Mutating a helical minibinder against a universal stress protein

The starting design was a three-helix minibinder of 71 residues, modeled against a universal stress family protein from Pseudomonadota. Every structure here was computed, and every binding outcome is a prediction drawn from those models rather than a measurement.

Target sequence: MRILLAVDGSEHGVRAVAEVLRLSANFTSVPEIHLLFVHAAVPSGLLQHHVSREALNDYYREEGEDATRIALETLRNAKVEPILHLHVGPPAETIARYAEQHDCEMIVMGRRGHGALASFALGSIASGVLHHSKRPVLLVR

Starting binder: MSNYEQIRQIIRELAERLLDQIENAEDFEAEMDRVLDEAAKRYASRESAPEFKIIVRRAIDELRAERRRRR

This is the structural model for those sequences.
């Protein structure tokens, strides 16, 4: 069984990792965990001058390492080695596409990301994943 | 300052300016949507506006949480 675990570095993402570990204890075989972080592409207009391709790639790499650090530590402490994917692109579409491309049976992610509202709000990335995905999506509070 | 930190600073400085405008608004999310739409017209194309808004909204949310922790 293959599970796509999408994280964004927030506390909601950490709870999604914990839920995957809890569910995994109930499987008859150890699931293959794909850990995915997607960074939105930085528009050149925001940078307002020439930033080298190397500098931008370093920025994406550092952001991805920061965003996945706790998730990786949590999984490894539980003796689970994930397949790590760092990607740049539209987050909701990329998450849905990766689940299809890797034949993941489900997507697990936080219901909200950074700075979630106190009331009922569904995060925009989670909403977009539900719109684009044909795979079951587990949203974790 | 490294090139990585320069990109972070550009994003953070924009987020600070936008949060300062809306931090005390009665309808924070409506004002957030408004300032993000306006900023996207200045800094992004129609095609890149959605990704621009994701980046800047994340930065505003992080900054807002940071300010709340210091109180």
């Amino acid at each position: 069984m293959r599970i796509l675990l999408a994280v964004d570095g927030s506390e909601h993402g950490v709870r999604a990792v914990a839920e995957v570990l809890r569910l995994s204890a109930n499987f008859t075989s150890v699931p293959e965990i794909h850990l995915l972080f997607v960074h939105a592409a930085v528009p050149s207009g925001l940078l307002q001058h020439h930033v080298s391709r190397e500098a931008l790639n370093d920025y994406y790499r550092e952001e991805g390492e920061d965003a996945t650090r706790i998730a990786l530590e949590t999984l490894r402490n539980a003796k689970v080695e994930p397949i790590l994917h760092l990607h740049v692109g539209p987050p909701a579409e990329t998450i849905a596409r990766y689940a299809e491309q890797h034949d993941c049976e489900m997507i697990v992610m936080g219901r909200r990301g950074h700075g979630a509202l106190a009331s009922f709000a569904l995060g925009s990335i989670a909403s977009g994943v539900l719109h684009h995905s044909k795979r079951p999506v587990l949203l974790v509070r | 300052m490294s090139n990585y930190e320069q990109i972070r600073q550009i994003i953070r400085e924009l987020a600070e300016r936008l949060l300062d405008q809306i931090e005390n608004a009665e309808d924070f999310e409506a004002e957030m949507d408004r300032v993000l739409d306006e900023a996207a017209k200045r800094y992004a194309s129609r095609e890149s506006a959605p990704e621009f808004k994701i980046i800047v909204r994340r930065a505003i949310d992080e900054l807002r949480a940071e300010r709340r922790r210091r109180r």

The binder's first helix lay against the target's Y59 and the acidic E62, E63 and D66. From the second helix, Y43 made a backbone hydrogen bond with target L46. The third helix ran along the target's loops, from A40 and P90 to H114. A script chose the mutations, all in the binder, and applied each set to the current lead, initially the starting design.

Round 1 tried E51→D + R58→E on the third helix. E51 had rested on target A40, A41 and P90, hydrogen-bonding to the A41 backbone, and R58 had hydrogen-bonded to target H114. Predicted affinity decreased sharply. D51 touched only A40, and E58 met H114 without a hydrogen bond. Aspartate is a carbon shorter than glutamate and probably could not reach A41.

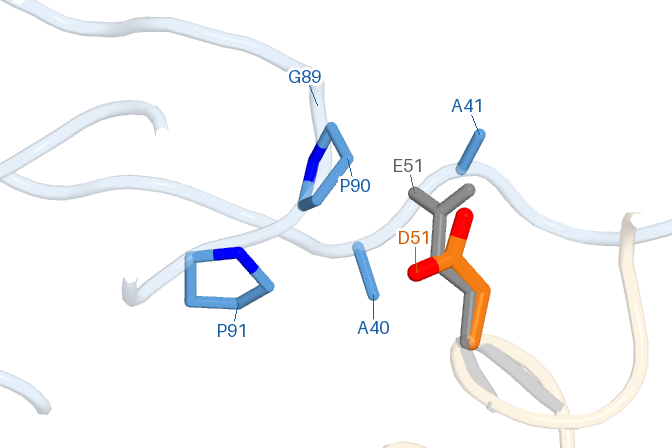
E51→D beside target A40, A41 and P90, with the old side chain gray, the new one orange and target residues blue. Throughout, dashed lines are the polar contacts of just the one model drawn; the text counts only contacts that most of the models share.

Round 2 made Y4→I + R8→E on the first helix. Both old residues had touched target Y59, with Y4 hydrogen-bonded to E63 and D66, and R8 salt-bridged to E63. The pair was expected to hurt badly. I4 still lay against the target but could not replace the hydrogen bonds, while E8 put a negative charge near E63, likely turning attraction into repulsion.

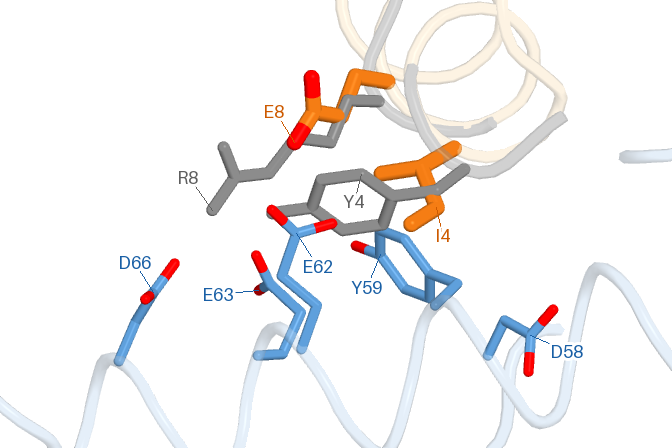
Y4→I + R8→E near target Y59, E62, E63 and D66.

Round 3 combined N3→L + I7→L + R58→K + D61→N. On the target, N3 had touched A55, I7 had nestled among L47, V51, L56 and Y59, and R58 and D61 had met H114. The variant was far inferior by the score. It could not be placed reliably, leaving no contacts to explain why.

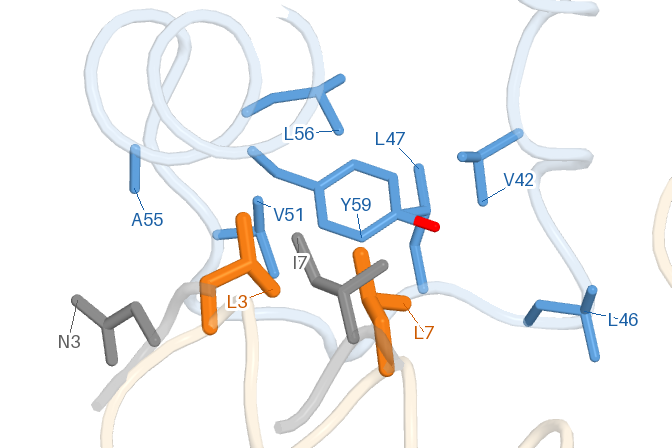
I7→L + N3→L near target L47, V51, A55 and Y59.

Round 4 took I7→V + R58→K, changing the residue in that hydrophobic cluster and the arginine bonded to target H114. This was predicted to strengthen binding, and it became the current lead. V7 sat against target A55, L56 and Y59, while K58 stayed on H114 and formed a salt bridge with E63. Binder N3 gained a hydrogen bond to target D58, although R8 lost its salt bridge and Y4 its bond to D66. The smaller valine may have let the helix resettle, but neither mutation was tested alone.

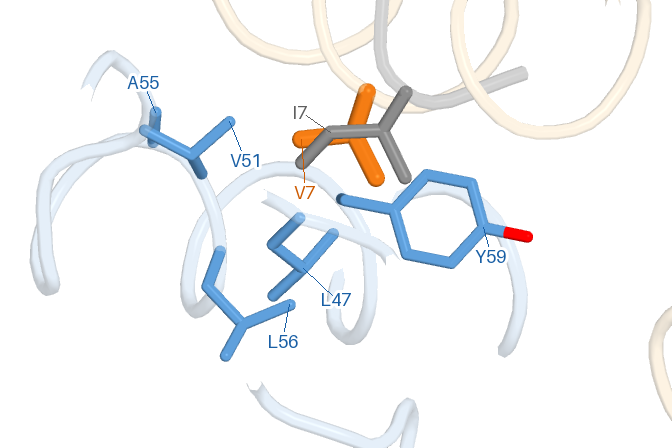
I7→V among target L47, V51, A55, L56 and Y59.

Round 5 introduced N3→W + V7→A + I54→L + D61→G. N3 had bonded to target D58, V7 had met Y59, I54 had covered A40 and P91, and D61 had grazed H114. The result was expected to be a much weaker binder. Its position on the target was uncertain, so the cause is too.

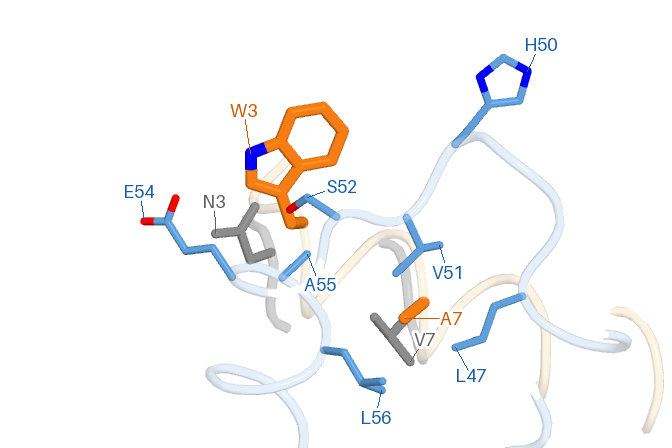
N3→W + V7→A, laid onto the earlier design's pose, near target V51, A55 and L56.

In round 6, S48→I + E51→F replaced a serine touching target P43 and the glutamate bonded to A41. Predicted affinity fell steeply, and no dependable pose emerged. Phenylalanine has no side-chain hydrogen-bonding group, which may account for part of the drop.

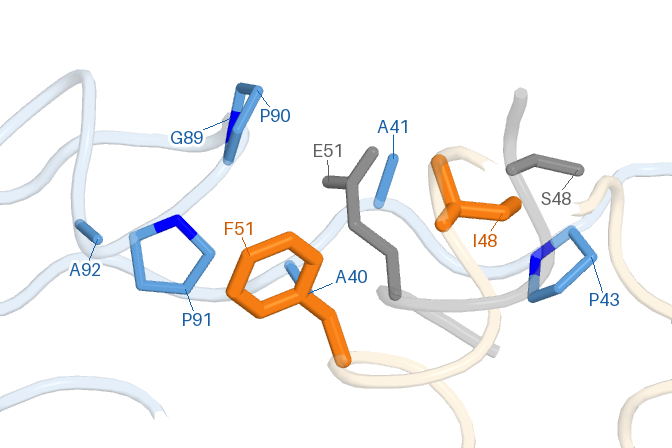
E51→F + S48→I near target A41, P43 and P90.

Round 7 brought N3→Y + V7→A + R8→K + I54→N. The old residues had contacted target D58, Y59, A40 and P91, with R8 only brushing Y59. These mutations were predicted to weaken binding greatly. The pose was again unresolved. Like round 5, this paired a bulky residue 3 with alanine at 7 and a change at 54, so their effects cannot be separated.

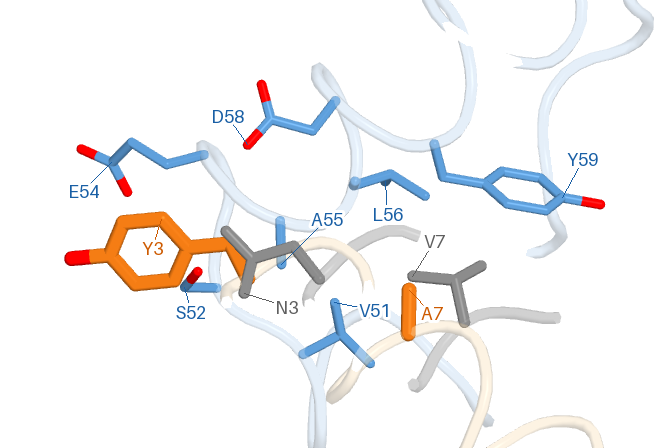
N3→Y + V7→A near target A55, D58 and Y59.

Round 8 tested V7→Y + Y43→L + E51→Q + I55→V. On the target, V7 had touched L56 and Y59, Y43 had lain on G45 and L46, E51 had bonded to A41, and I55 had met H39, A40 and V42. By the score, the design was much inferior. No trustworthy arrangement was found, though tyrosine might plausibly crowd the space that valine had occupied.

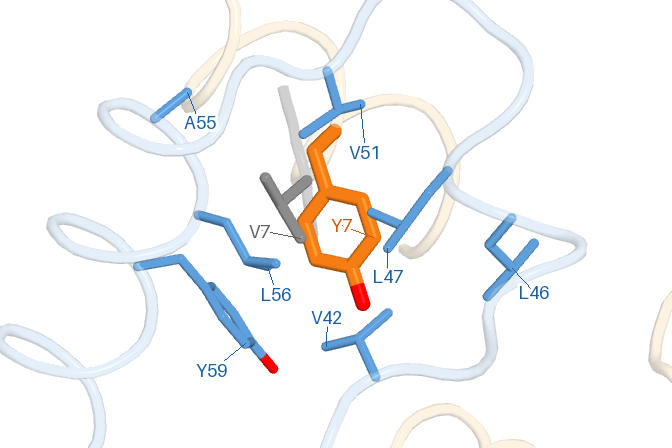
V7→Y amid target L47, V51, L56 and Y59.

Round 9 applied Y4→W + E29→Q + I54→V + I55→L. Y4 had bonded to target E63, E29 on the second helix had touched L117, and the isoleucines had flanked A40. The set was expected to hurt. W4 lacked the E63 bond, Q29 only skimmed L117, and V54 kept its predecessor's contacts. L55 retained just V42, and binder N3 let go of target D58. These losses apparently outweighed a restored R8 salt bridge.

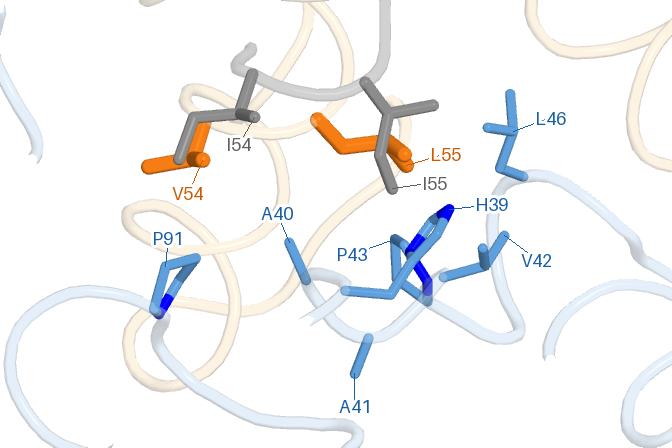
I55→L + I54→V near target H39, A40, V42 and P91.

Round 10 paired I11→V + K58→R. I11 had leaned on target Y59, and K58 had reached both H114 and E63. A large decrease in predicted affinity followed. V11 made only glancing contact, and R58 touched H114 without the salt bridge. Either thinner packing or the lost charge pair could be responsible.

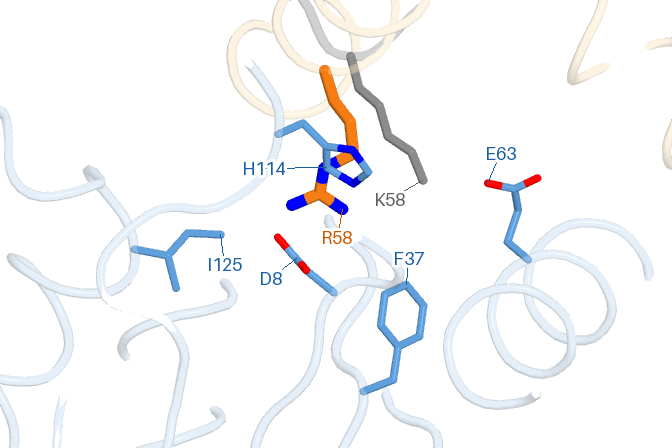
K58→R near target E63 and H114.

Round 11 tried Y4→R + V7→I + E51→Q + I55→V, at residues that had contacted target E63, Y59, A41 and V42, respectively. Predicted affinity was essentially unchanged, so the current lead stayed. R4 formed salt bridges with target E63 and D66, I7 reached V51, Q51 preserved the A41 hydrogen bond, and V55 held A40 and V42. Binder N3 lost target D58 and I11 lost Y59, so gains and losses may have canceled.

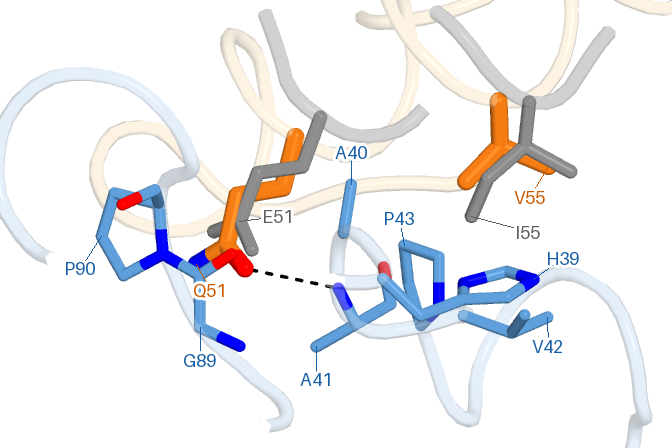
E51→Q + I55→V near target A40, A41, V42 and P90.

Round 12 made R8→Q + E29→P + E51→F + D61→G. R8 and D61 had been only lightly engaged, E29 had touched target L117, and E51 had bonded to A41. This variant was expected to be a weaker binder. Q8 and P29 kept similar contacts, while G61 had no lasting ones. F51 lay on target A40, P90 and P91 without the hydrogen bond, and binder I10 and F52 slipped off target L46 and P43. The ring's packing seemingly did not cover those losses.

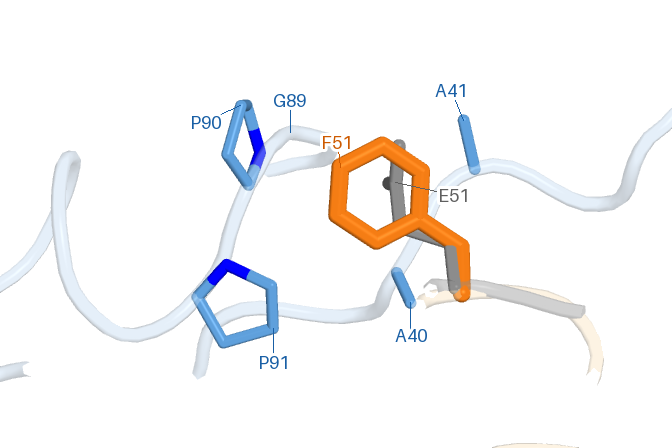
E51→F beside target A40, P90 and P91.

Round 13 combined Q6→T + I10→V + Y43→S + K58→H. Q6 had grazed target V51, I10 and Y43 had rested on L46, and K58 had paired with E63. The changes were predicted to weaken binding severely. The models gave no firm placement, but shrinking both side chains on L46 may have contributed.

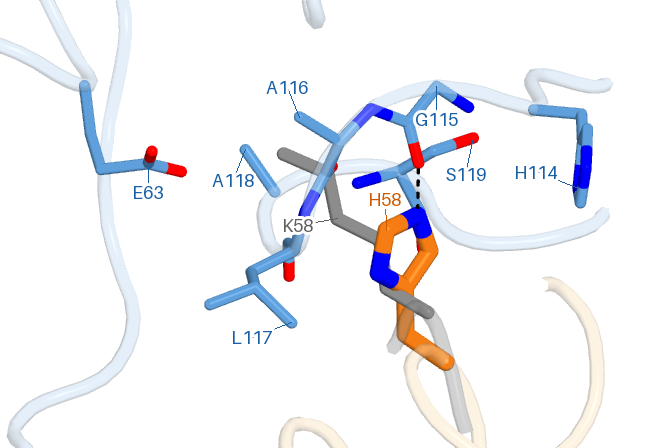
K58→H near target E63 and H114.

In round 14, V7→I + E51→D altered the valine by target L56 and the glutamate bonded to A41. Predicted affinity dropped a long way. I7 regained target L47 and V51, but binder N3 lost its hydrogen bond and D51 again touched only A40. Since I7 was tolerated in round 11, aspartate was the likelier cause.

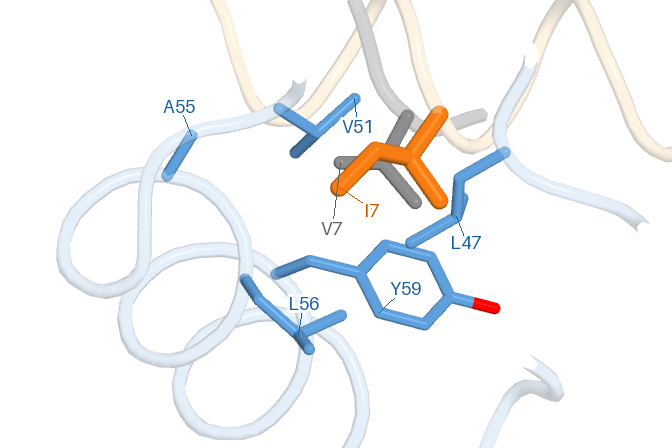
V7→I among target L47, V51, L56 and Y59.

Round 15 used E29→R + E51→L, replacing the glutamates at target L117 and A41. It was expected to hurt a great deal, and the binder found no convincing pose. Leucine's side chain cannot hydrogen-bond to A41, though the charge reversal at 29 may also have mattered.

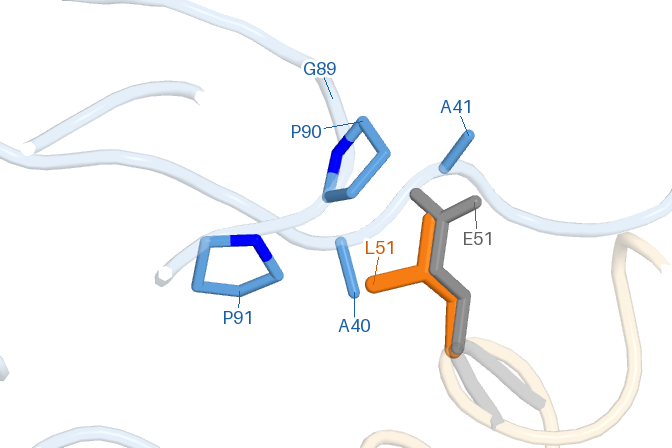
E51→L, laid onto the earlier design's pose, near target A40, A41 and P90.

Round 16 tested I10→L + E51→D, where the old residues had touched target L46 and A41. The design was far inferior by the score. L10 shifted to target L47, binder Y43 lost its packing against L46, and D51 once more missed A41. The recurring pattern suggested that aspartate was too short here.

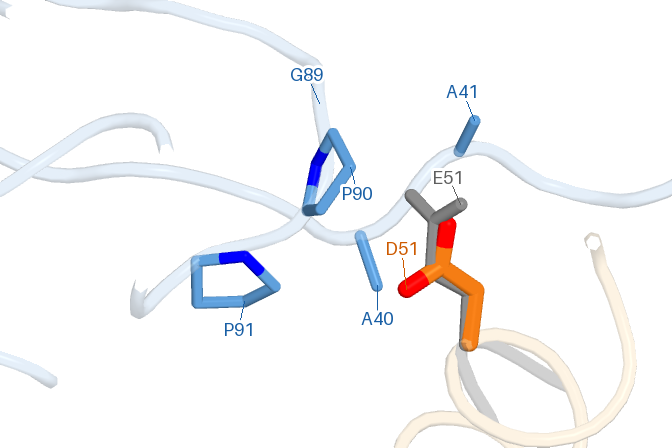
E51→D near target A40, A41 and P90.

Round 17 brought Y4→R + L14→V + E51→Q + R69→A. Y4 and E51 had bonded to target E63 and A41, L14 had brushed L46, and R69 had made no lasting contact. Predicted affinity increased, making this the current lead. R4 formed salt bridges with target E63 and D66, and binder R8 paired with E63 again. V14 settled on L46, Q51 kept the A41 bond, and A69 stayed clear, while V7 and I11 gave up some packing. Positive charge on the acidic patch probably helped, but R4 and Q51 also appeared in the neutral round 11, so the credit belongs to the set.

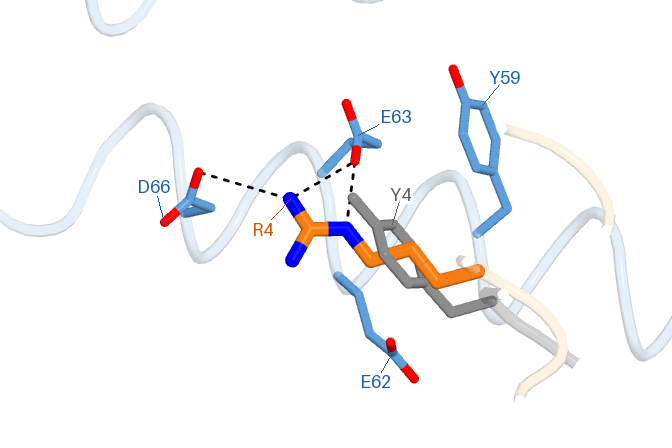
Y4→R near target Y59, E62, E63 and D66.

That design was the best overall, carrying the mutations from rounds 4 and 17, and was expected to be a much stronger binder than the start.

Final binder: MSNREQVRQIIREVAERLLDQIENAEDFEAEMDRVLDEAAKRYASRESAPQFKIIVRKAIDELRAERRARR

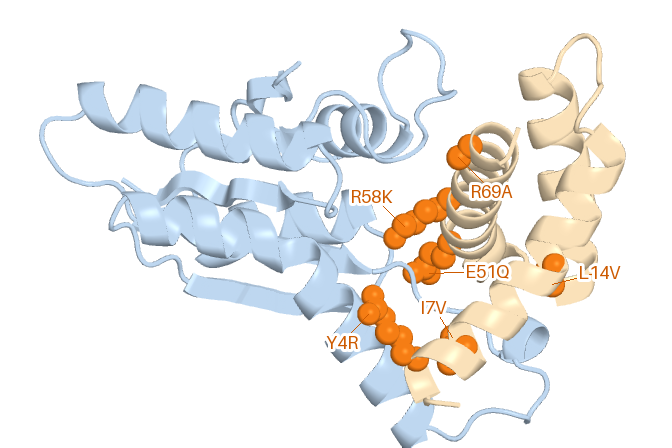
The final complex, with the target pale blue, the binder pale orange and side chains that differ from the start as orange spheres.

On the binder's first helix, the predictions favor arginines at 4 and 8 facing target E63 and D66, asparagine at 3 for target D58, and a modest branched side chain such as valine at 7 against target Y59. They also favor hydrophobic cover for target P43, L46 and L47, supplied by binder I10, V14, Y43 and F52. On the third helix, they favor glutamine or glutamate at 51, long and polar enough to bond to the target's A41 backbone, isoleucines at 54 and 55 around target A40, and lysine at 58 beside target H114.

They disfavor aspartate or a hydrophobic residue at binder position 51, negative charge near target E63, aromatic residues at 3 or 7, and a smaller side chain at 43. These warnings all come from combined mutations, and the one about position 51 has the most repeated support.